Researcher: What surface of the target does this antibody Fv cover?

Modeller: It covers a patch of strands, the loops around them and the edge of a helix, mixing charged side chains with tyrosines and leucines. The target is a Clostridium protein containing a Phage-Barnase-EndoU-ColicinE5/D-RelE like nuclease 3 domain, and the sequence may be just one domain of it. All structures and outcomes here are computer predictions rather than measurements.

Researcher: The target sequence is: MLIKDYTEDQIKGLIKIIKDCVCDARYTISLDDNKIENLQFIEEYNINENKRIDILYNIEYTDFCYGLKNMKDGILKNDLYVFCPKRELYNIQGKKELIDIYLKFSIIRNECEEYKVIVSLHKRNKPITYIFRHGTQKLEKEG

The starting Fv is: VH: EVKLLESGPGLVAPSESLSITCTISGFSLTDNTVSWIRQPPGKGLEWLGVIWGEGTKDFNSLFKSRLSITRDNSKSQVFLEMDSLQTDDTAMYYCAKEEEDMGMDYWGQGTSVTVSS VL: EIVMTQSPKFMSTSIGDRVNITCKATQNVSDELTWYQQKPGQSPQALIFLASYRFTGVPARFTGSGSGTDFTLTINNVKSEDLADYFCLQILRNPDTFGSGTKLEIK

A model of the two together, with the target as the first chain:
């Protein structure tokens, strides 16, 4: 179930948690056996650890798309959060491309009450909806 | 409440063109995605193409040379046109509302199209 | 295009049984896999999205699992109203492609 009724402040708070986790190396990239799109994205744009940190640390609330309610057998689990920032990346031929990066975050708490972030990322090939009006926000603030 | 309703010609002669209208209510075409799907008798579903809220489109490459998708936002209508019909284009034709990461969650009832001489 | 192959093509089962329907992709589709039910004479109805999330109103006896290329729809405690065709759909890449289909009949 898609969740879109977040406030700007809620998403800014979420971003702070994510960025703190990234800064403290309390995050993991999901590279399950069958996540070929993630692997292809990493290889195609040479996404090393520094580039991954740069991508994650520079997300903004205007990159937020929606949440996903995470339910299994009727048991509510942590929600998933989807962002889709645009980044300029260089492909393996050295050409610069503007890429929509699909980011899906899962946030969990460990036994020490510390947050930990699990990240899935790959190239987005289809249009996506931004609930804080990513393109329109630029025009409103410039006026 | 979200609704979609297909309206088409029913019977079409071979080599002629097909035009189907999808009339929607309960959502805005400029904020939402509409896809077209068909189902030949006794067979599976075939995705034909899509128009996104911002107006961009994509088509199944098997049909791309014969397909056109357009819309009239003020009338809440999406149009499918297919040229050069043959008998194997006989199918139930559906329009559906597509959600990101979810696929088609609201479908029309379909309109039957028979291609026969 | 990504080909989605379902098995079995046809299944006959009894009320109360557990049924597994599989869907295999020719390329990795991550978790972007949706399951549909189509009862006789009706339009398809969505069951599961992102491989394992139920659509609103779908009974908990329908569960989805898998990622990548191998996916399973499980129907626990089959009921008479579950008589239908079942289809998977990958939405990672256009063209979106449906599975070959599984016809479920009740003995």
């Amino acid at each position: 179930m898609l969740i879109k009724d977040y406030t700007e402040d809620q998403i800014k708070g979420l971003i702070k948690i994510i960025k703190d986790c990234v800064c403290d190396a309390r995050y993991t990239i999901s590279l399950d056996d069958n996540k070929i799109e993630n692997l292809q994205f990493i290889e195609e744009y040479n996404i090393n650890e520094n580039k991954r940190i740069d991508i994650l640390y520079n997300i903004e609330y205007t990159d937020f798309c929606y949440g996903l309610k995470n339910m299994k057998d009727g048991i509510l689990k942590n929600d998933l959060y989807v962002f889709c920032p645009k980044r300029e990346l260089y492909n393996i031929q050295g050409k610069k491309e503007l890429i929509d990066i699909y980011l899906k975050f899962s946030i969990i708490r460990n036994e020490c009450e510390e947050y930990k972030v699990i990240v899935s990322l790959h190239k987005r090939n289809k249009p996506i909806t931004y609930i804080f009006r990513h393109g329109t926000q630029k025009l409103e603030k410039e006026g | 409440e979200v609704k979609l309703l297909e309206s088409g010609p029913g019977l079409v002669a071979p080599s002629e063109s097909l035009s189907i209208t999808c009339t929607i209510s309960g959502f805005s075409l400029t904020d939402n995605t509409v896809s077209w799907i068909r189902q030949p008798p006794g067979k599976g579903l075939e995705w034909l193409g899509v128009i996104w809220g911002e107006g961009t489109k994509d088509f199944n490459s098997l049909f791309k040379s014969r397909l056109s998708i357009t819309r009239d936002n003020s009338k809440s209508q999406v149009f499918l046109e297919m040229d050069s019909l043959q008998t194997d284009d006989t199918a139930m034709y559906y329009c559906a509302k597509e959600e990101e990461d979810m696929g088609m969650d609201y479908w029309g009832q379909g309109t039957s199209v028979t291609v026969s001489s | 295009e990504i080909v989605m192959t379902q098995s079995p093509k046809f299944m006959s089962t009894s009320i109360g049984d557990r049924v597994n329907i599989t869907c295999k992709a020719t390329q990795n589709v991550s978790d972007e896999l949706t399951w549909y039910q189509q009862k006789p004479g009706q339009s398809p109805q969505a069951l599961i999205f992102l491989a394992s999330y139920r659509f609103t109103g779908v009974p908990a006896r329908f569960t989805g699992s898998g990622s990548g290329t191998d996916f399973t729809l499980t129907i626990n405690n089959v009921k008479s109203e579950d008589l239908a065709d079942y289809f998977c759909l990958q939405i990672l890449r256009n063209p979106d492609t449906f599975g070959s289909g599984t016809k479920l009949e009740i003995k």

Binder residues carry H: or L: for the heavy or light chain, and target residues have no prefix. Numbering is sequential along each chain. Each mutant is compared with the parent sequence, meaning the best design so far. What does the swap H:Asp101→Ser do in CDR-H3?

Modeller: The aspartate packs against and hydrogen-bonds to Tyr66 and Tyr102, and forms a salt bridge with Arg124. With serine, predicted affinity is lower, and the mutant has no reliable pose. Serine is shorter and uncharged, so it probably cannot link the tyrosines and the arginine as a carboxylate does.

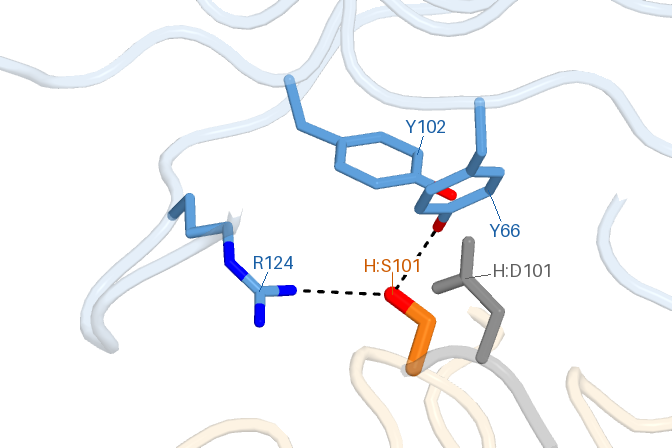
H:Asp101→Ser beside Tyr66, Tyr102 and Arg124, with the old side chain gray, the new one orange and target residues blue. Each close-up shows one of several predicted models, with close polar atoms joined by dashes; some don't hold up in repeat predictions, and the text doesn't count them.

Researcher: What about H:Asp101→Glu together with H:Glu100→Leu?

Modeller: Next to that aspartate, H:Glu100 rests on Ile128 and hydrogen-bonds to Thr129, including its backbone. The pair is predicted to diminish binding severely, and the placement becomes uncertain. Leucine cannot make those hydrogen bonds, and glutamate may carry the charge at 101 too far out. Either swap could be responsible.

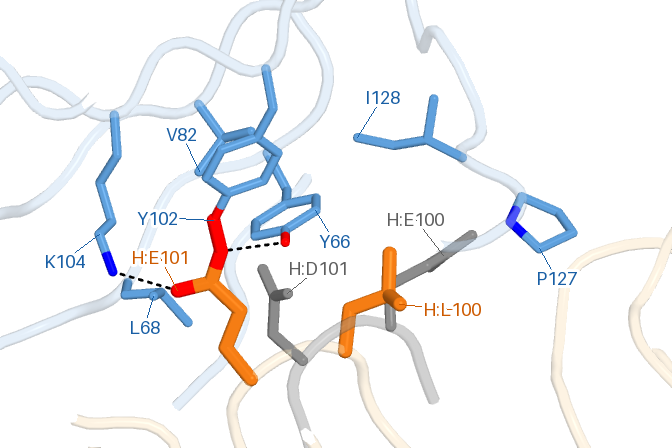
H:Asp101→Glu and H:Glu100→Leu among target residues including Tyr66, Tyr102, Pro127 and Ile128.

Researcher: And H:Asp58→Ser, in CDR-H2?

Modeller: This aspartate has no consistent contact with the target. The swap is predicted to be harmless, with no real gain either. Serine also stays clear of the target, which probably explains the indifference. The parent sequence stays as it is.

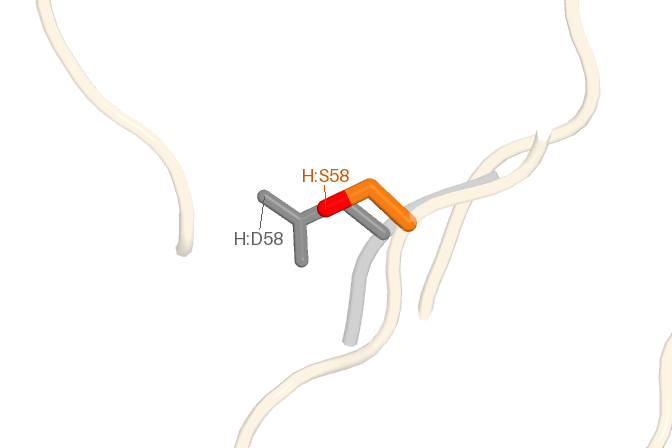
H:Asp58→Ser, with no target residue near enough to draw.

Researcher: Suppose H:Asp101→Tyr is combined with L:Asn28→Thr.

Modeller: H:Asp101 holds the tyrosines and Arg124, while L:Asn28 in CDR-L1 lies against Ile36. Predicted affinity is far lower, and no dependable pose emerges. A bulky neutral ring gives up the salt bridge and may crowd the site, though the threonine could contribute too. Every mutant lacking H:Asp101 has fared worse, but only the serine isolates that position.

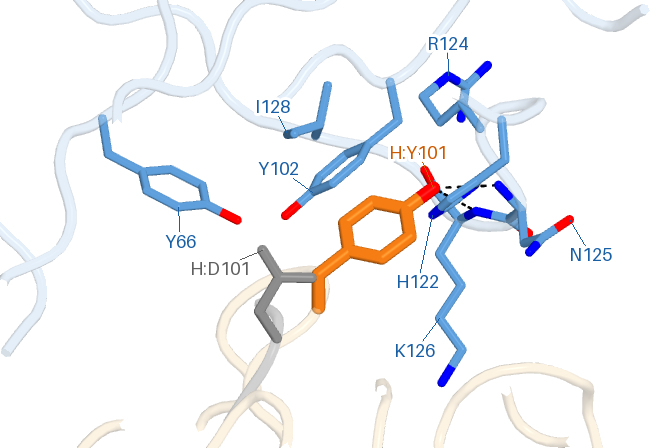
H:Asp101→Tyr near target residues including Tyr66, Tyr102 and Arg124.

Researcher: How do L:Ser30→Thr and L:Leu92→Phe fare together?

Modeller: L:Ser30 in CDR-L1 only grazes Lys35, and L:Leu92 in CDR-L3 brushes Glu37, His122 and Lys126. These swaps are predicted to boost binding, so both enter the parent sequence. The threonine packs against Glu37 and His122, and the phenylalanine against Asn125. Elsewhere, L:Asn28 reaches Gln40, L:Asp31 comes close to the like-charged Glu37, and L:Tyr53 leaves Lys69. Snugger packing may explain the gain, but neither swap can be credited alone.

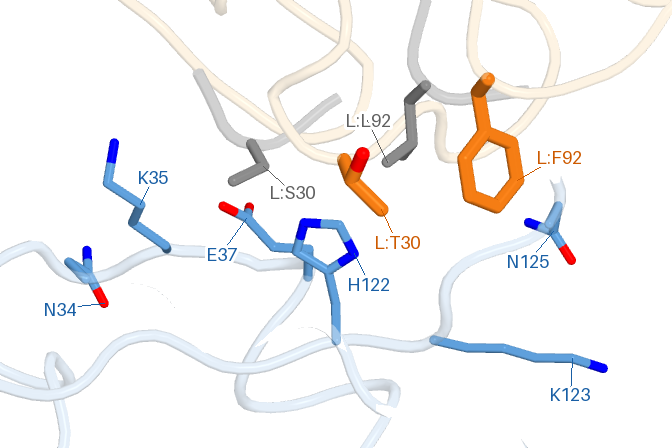
L:Ser30→Thr and L:Leu92→Phe with target residues including Lys35, Glu37, His122 and Asn125.

Researcher: What happens with L:Asp31→Glu plus L:Leu50→Met?

Modeller: L:Asp31 forms a salt bridge with Lys104 while sitting near Glu37, and L:Leu50 in CDR-L2 packs against Leu68. The combination is predicted to be very harmful, and its binding position is unresolved. Both swaps keep the general chemistry, so length and shape probably matter at one site or both. A longer acid might miss Lys104, or flexible methionine might fit Leu68 less well.

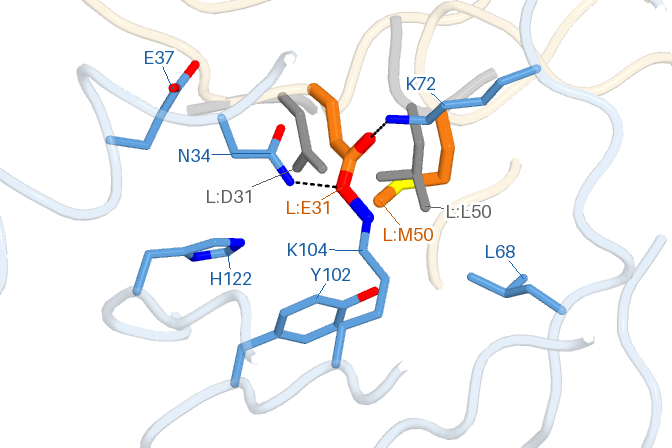
L:Asp31→Glu and L:Leu50→Met with target residues including Glu37, Leu68 and Lys104.

Researcher: What about L:Glu32→Phe alone?

Modeller: This CDR-L1 glutamate makes a salt bridge with Arg124, the arginine that H:Asp101 also engages. Predicted affinity is much lower with phenylalanine, and there is no trustworthy pose from which to read contacts. The likely cost is replacing a charge partner with a large nonpolar ring.

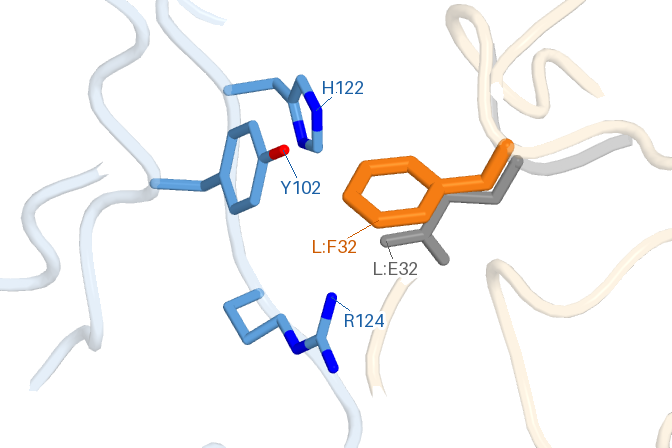
L:Glu32→Phe, laid onto the parent sequence's pose, beside Tyr102, His122 and Arg124.

Researcher: How about H:Glu54→Lys with L:Ile91→Leu?

Modeller: H:Glu54 in CDR-H2 lies against Lys138, and L:Ile91 in CDR-L3 hydrogen-bonds through its backbone to Lys126. Together the swaps are predicted to diminish binding. The leucine keeps the backbone bond, while the new lysine only skims Gln137 and Glu140. Losing the Lys138 contact or altering the branching at 91 could matter, but the contacts do not settle which.

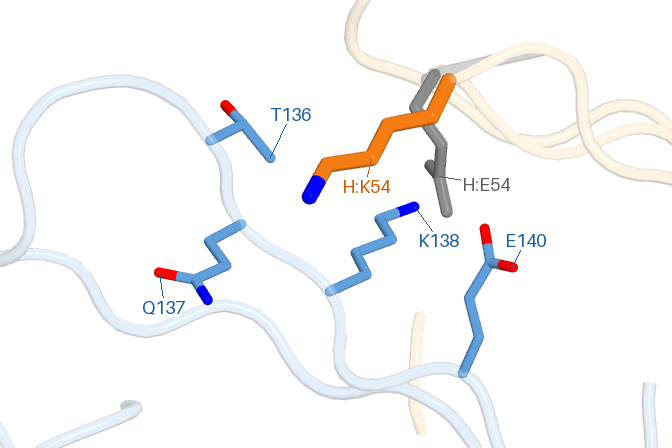
H:Glu54→Lys near Thr136, Gln137, Lys138 and Glu140.

Researcher: And L:Asp96→Phe, in CDR-L3?

Modeller: The aspartate is salt-bridged to Lys126. This swap is predicted to be strongly harmful, leaving the pose in doubt. Much as at L:Glu32, a phenyl ring removes the countercharge for a basic target residue, and its bulk may add to the problem.

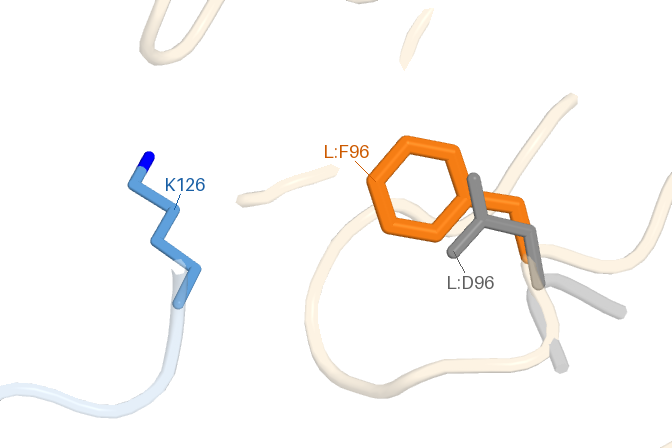
L:Asp96→Phe beside Lys126.

Researcher: What if H:Glu54→Lys is paired with H:Gly53→Arg?

Modeller: The glycine, also in CDR-H2, makes no lasting target contact, and the glutamate lies against Lys138. Predicted affinity is higher, and the parent sequence takes both swaps. The arginine hydrogen-bonds to Thr129, although it also approaches the like-charged Lys4. The lysine finds no steady partner, and L:Asn94 loses its hydrogen bond to Lys126. Arginine's reach is a plausible source of the gain, but neither swap appears alone. H:Lys54 now features in both a worse and a better mutant, so its own effect is unclear.

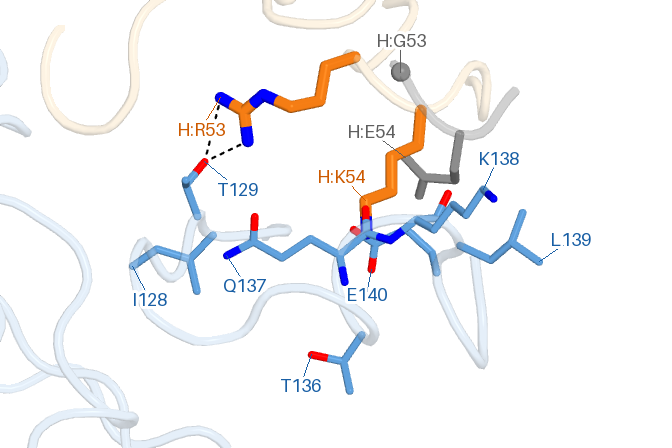
H:Gly53→Arg and H:Glu54→Lys with target residues including Thr129, Lys138 and Glu140.

Researcher: What does L:Ser52→Val do?

Modeller: This CDR-L2 serine makes only glancing contact with Lys72. Predicted affinity is essentially unchanged, so the serine stays. Valine does pack against Lys72, but resting on a flexible lysine may add little.

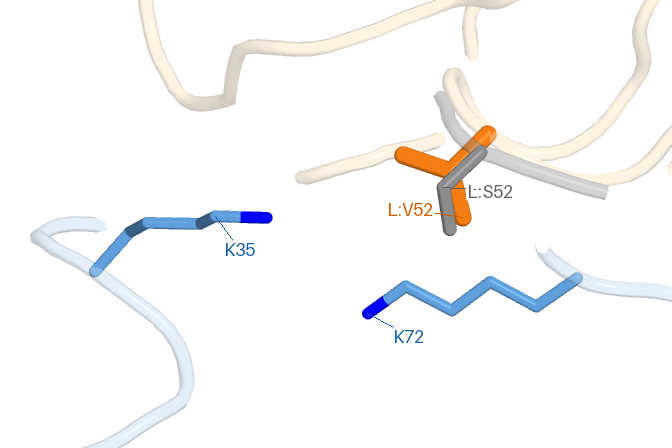
L:Ser52→Val with Lys35 and Lys72.

Researcher: And L:Arg54→Gln, in the same loop?

Modeller: The arginine packs against Asp73 and hydrogen-bonds to the backbones of Met71 and Asp73. Glutamine is predicted to be helpful and joins the parent sequence. It packs against Met71, forms a backbone-to-backbone hydrogen bond with it, and also bonds to the backbone of Gly74. L:Ser52 now settles against Lys72, and the framework residue L:Thr63 against Asp73. The shorter, neutral side chain seems to let this target loop lie closer.

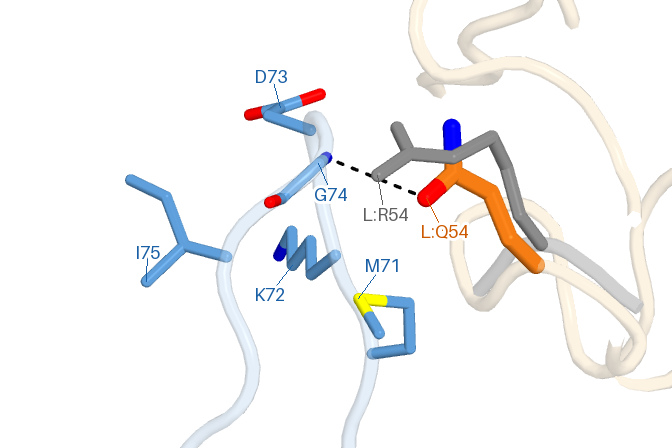
L:Arg54→Gln along the loop containing Met71, Lys72, Asp73 and Gly74.

Researcher: What about L:Asp31→His?

Modeller: The aspartate still pairs with Lys104 and sits close to Glu37. Histidine is predicted to diminish binding sharply. Yet it hydrogen-bonds to Asn34 and Glu37 and packs against Tyr102 and His122. Elsewhere, the backbone of H:Lys54 bonds to Glu140, H:Glu99 pairs with Lys4, and H:Arg53 is no longer near that lysine. The Lys104 salt bridge is gone, however, and these gains apparently cannot replace it. Taken with the earlier glutamate mutant, this suggests a need for a short acid.

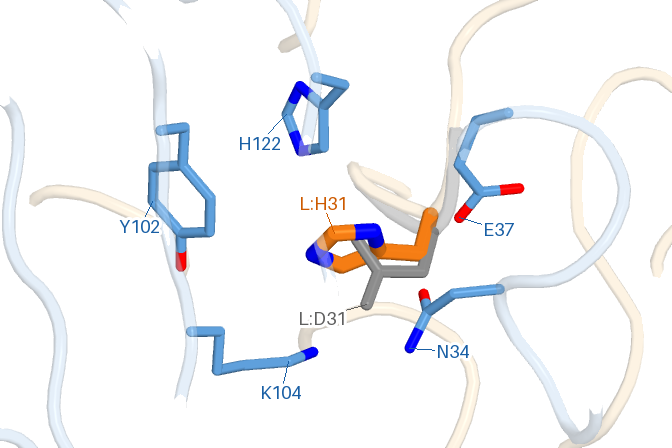
L:Asp31→His among Asn34, Glu37, Tyr102, Lys104 and His122.

Researcher: How does L:Phe92→Ser fare?

Modeller: The phenylalanine packs against Asn125. With serine, predicted affinity is higher, and this mutant becomes the parent sequence. Serine only lightly meets Asn125 and Lys126, while neighbouring L:Arg93 now packs against Asn125. A small residue may give the loop room to settle. The ring is evidently dispensable here, hinting that the earlier paired gain owed something to L:Thr30.

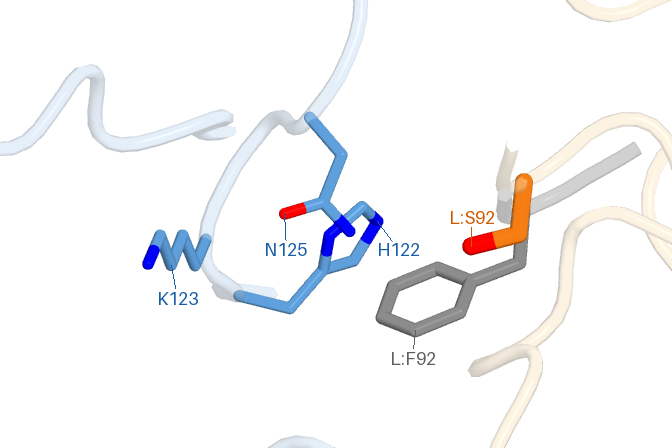
L:Phe92→Ser near His122, Lys123 and Asn125.

Researcher: Which design is best overall?

Modeller: It is that mutant, carrying H:Gly53→Arg, H:Glu54→Lys, L:Ser30→Thr, L:Arg54→Gln and L:Leu92→Ser relative to the start. Its predicted affinity is far higher than the starting design's, and its modelled interface is confident. In it, L:Asn94 again bonds to Lys126, while H:Arg53 remains near Lys4 but lacks its bond to Thr129.

The final sequence is: VH: EVKLLESGPGLVAPSESLSITCTISGFSLTDNTVSWIRQPPGKGLEWLGVIWRKGTKDFNSLFKSRLSITRDNSKSQVFLEMDSLQTDDTAMYYCAKEEEDMGMDYWGQGTSVTVSS VL: EIVMTQSPKFMSTSIGDRVNITCKATQNVTDELTWYQQKPGQSPQALIFLASYQFTGVPARFTGSGSGTDFTLTINNVKSEDLADYFCLQISRNPDTFGSGTKLEIK

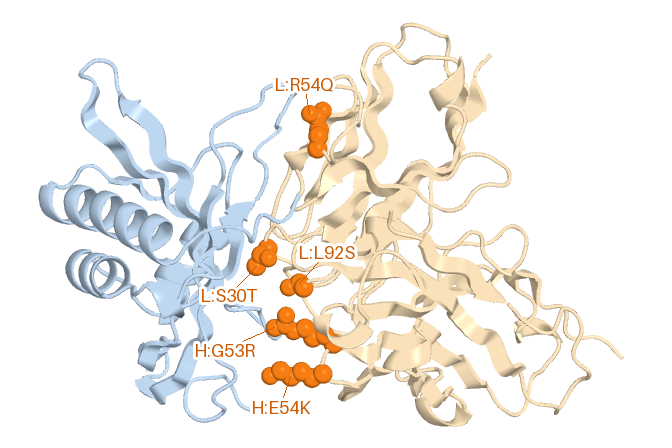
The whole final complex, with the target pale blue, the binder pale orange and side chains that differ from the start as orange spheres.

Researcher: So what does this target want from a binder?

Modeller: The predictions favor acids facing its basic residues: H:Asp101 and L:Glu32 at Arg124, L:Asp31 at Lys104, and L:Asp96 at Lys126. H:Asp101 also bonds to Tyr66 and Tyr102. The models support keeping H:Glu100 at Thr129 and L:Leu50, seen against Leu68, though both are changed only in pairs.

Around that core, they favor a neutral polar glutamine at L:54 against the Met71 to Gly74 loop, and a small serine at L:92. L:Thr30, H:Arg53 and H:Lys54 belong to favorable pairs, with their individual roles less certain. H:58 and L:52 tolerate the swaps tried. The predictions argue against replacing the core acids with neutral or aromatic side chains, and suggest caution about lengthening them. Extra contacts are not expected to make up for losing one of those salt bridges.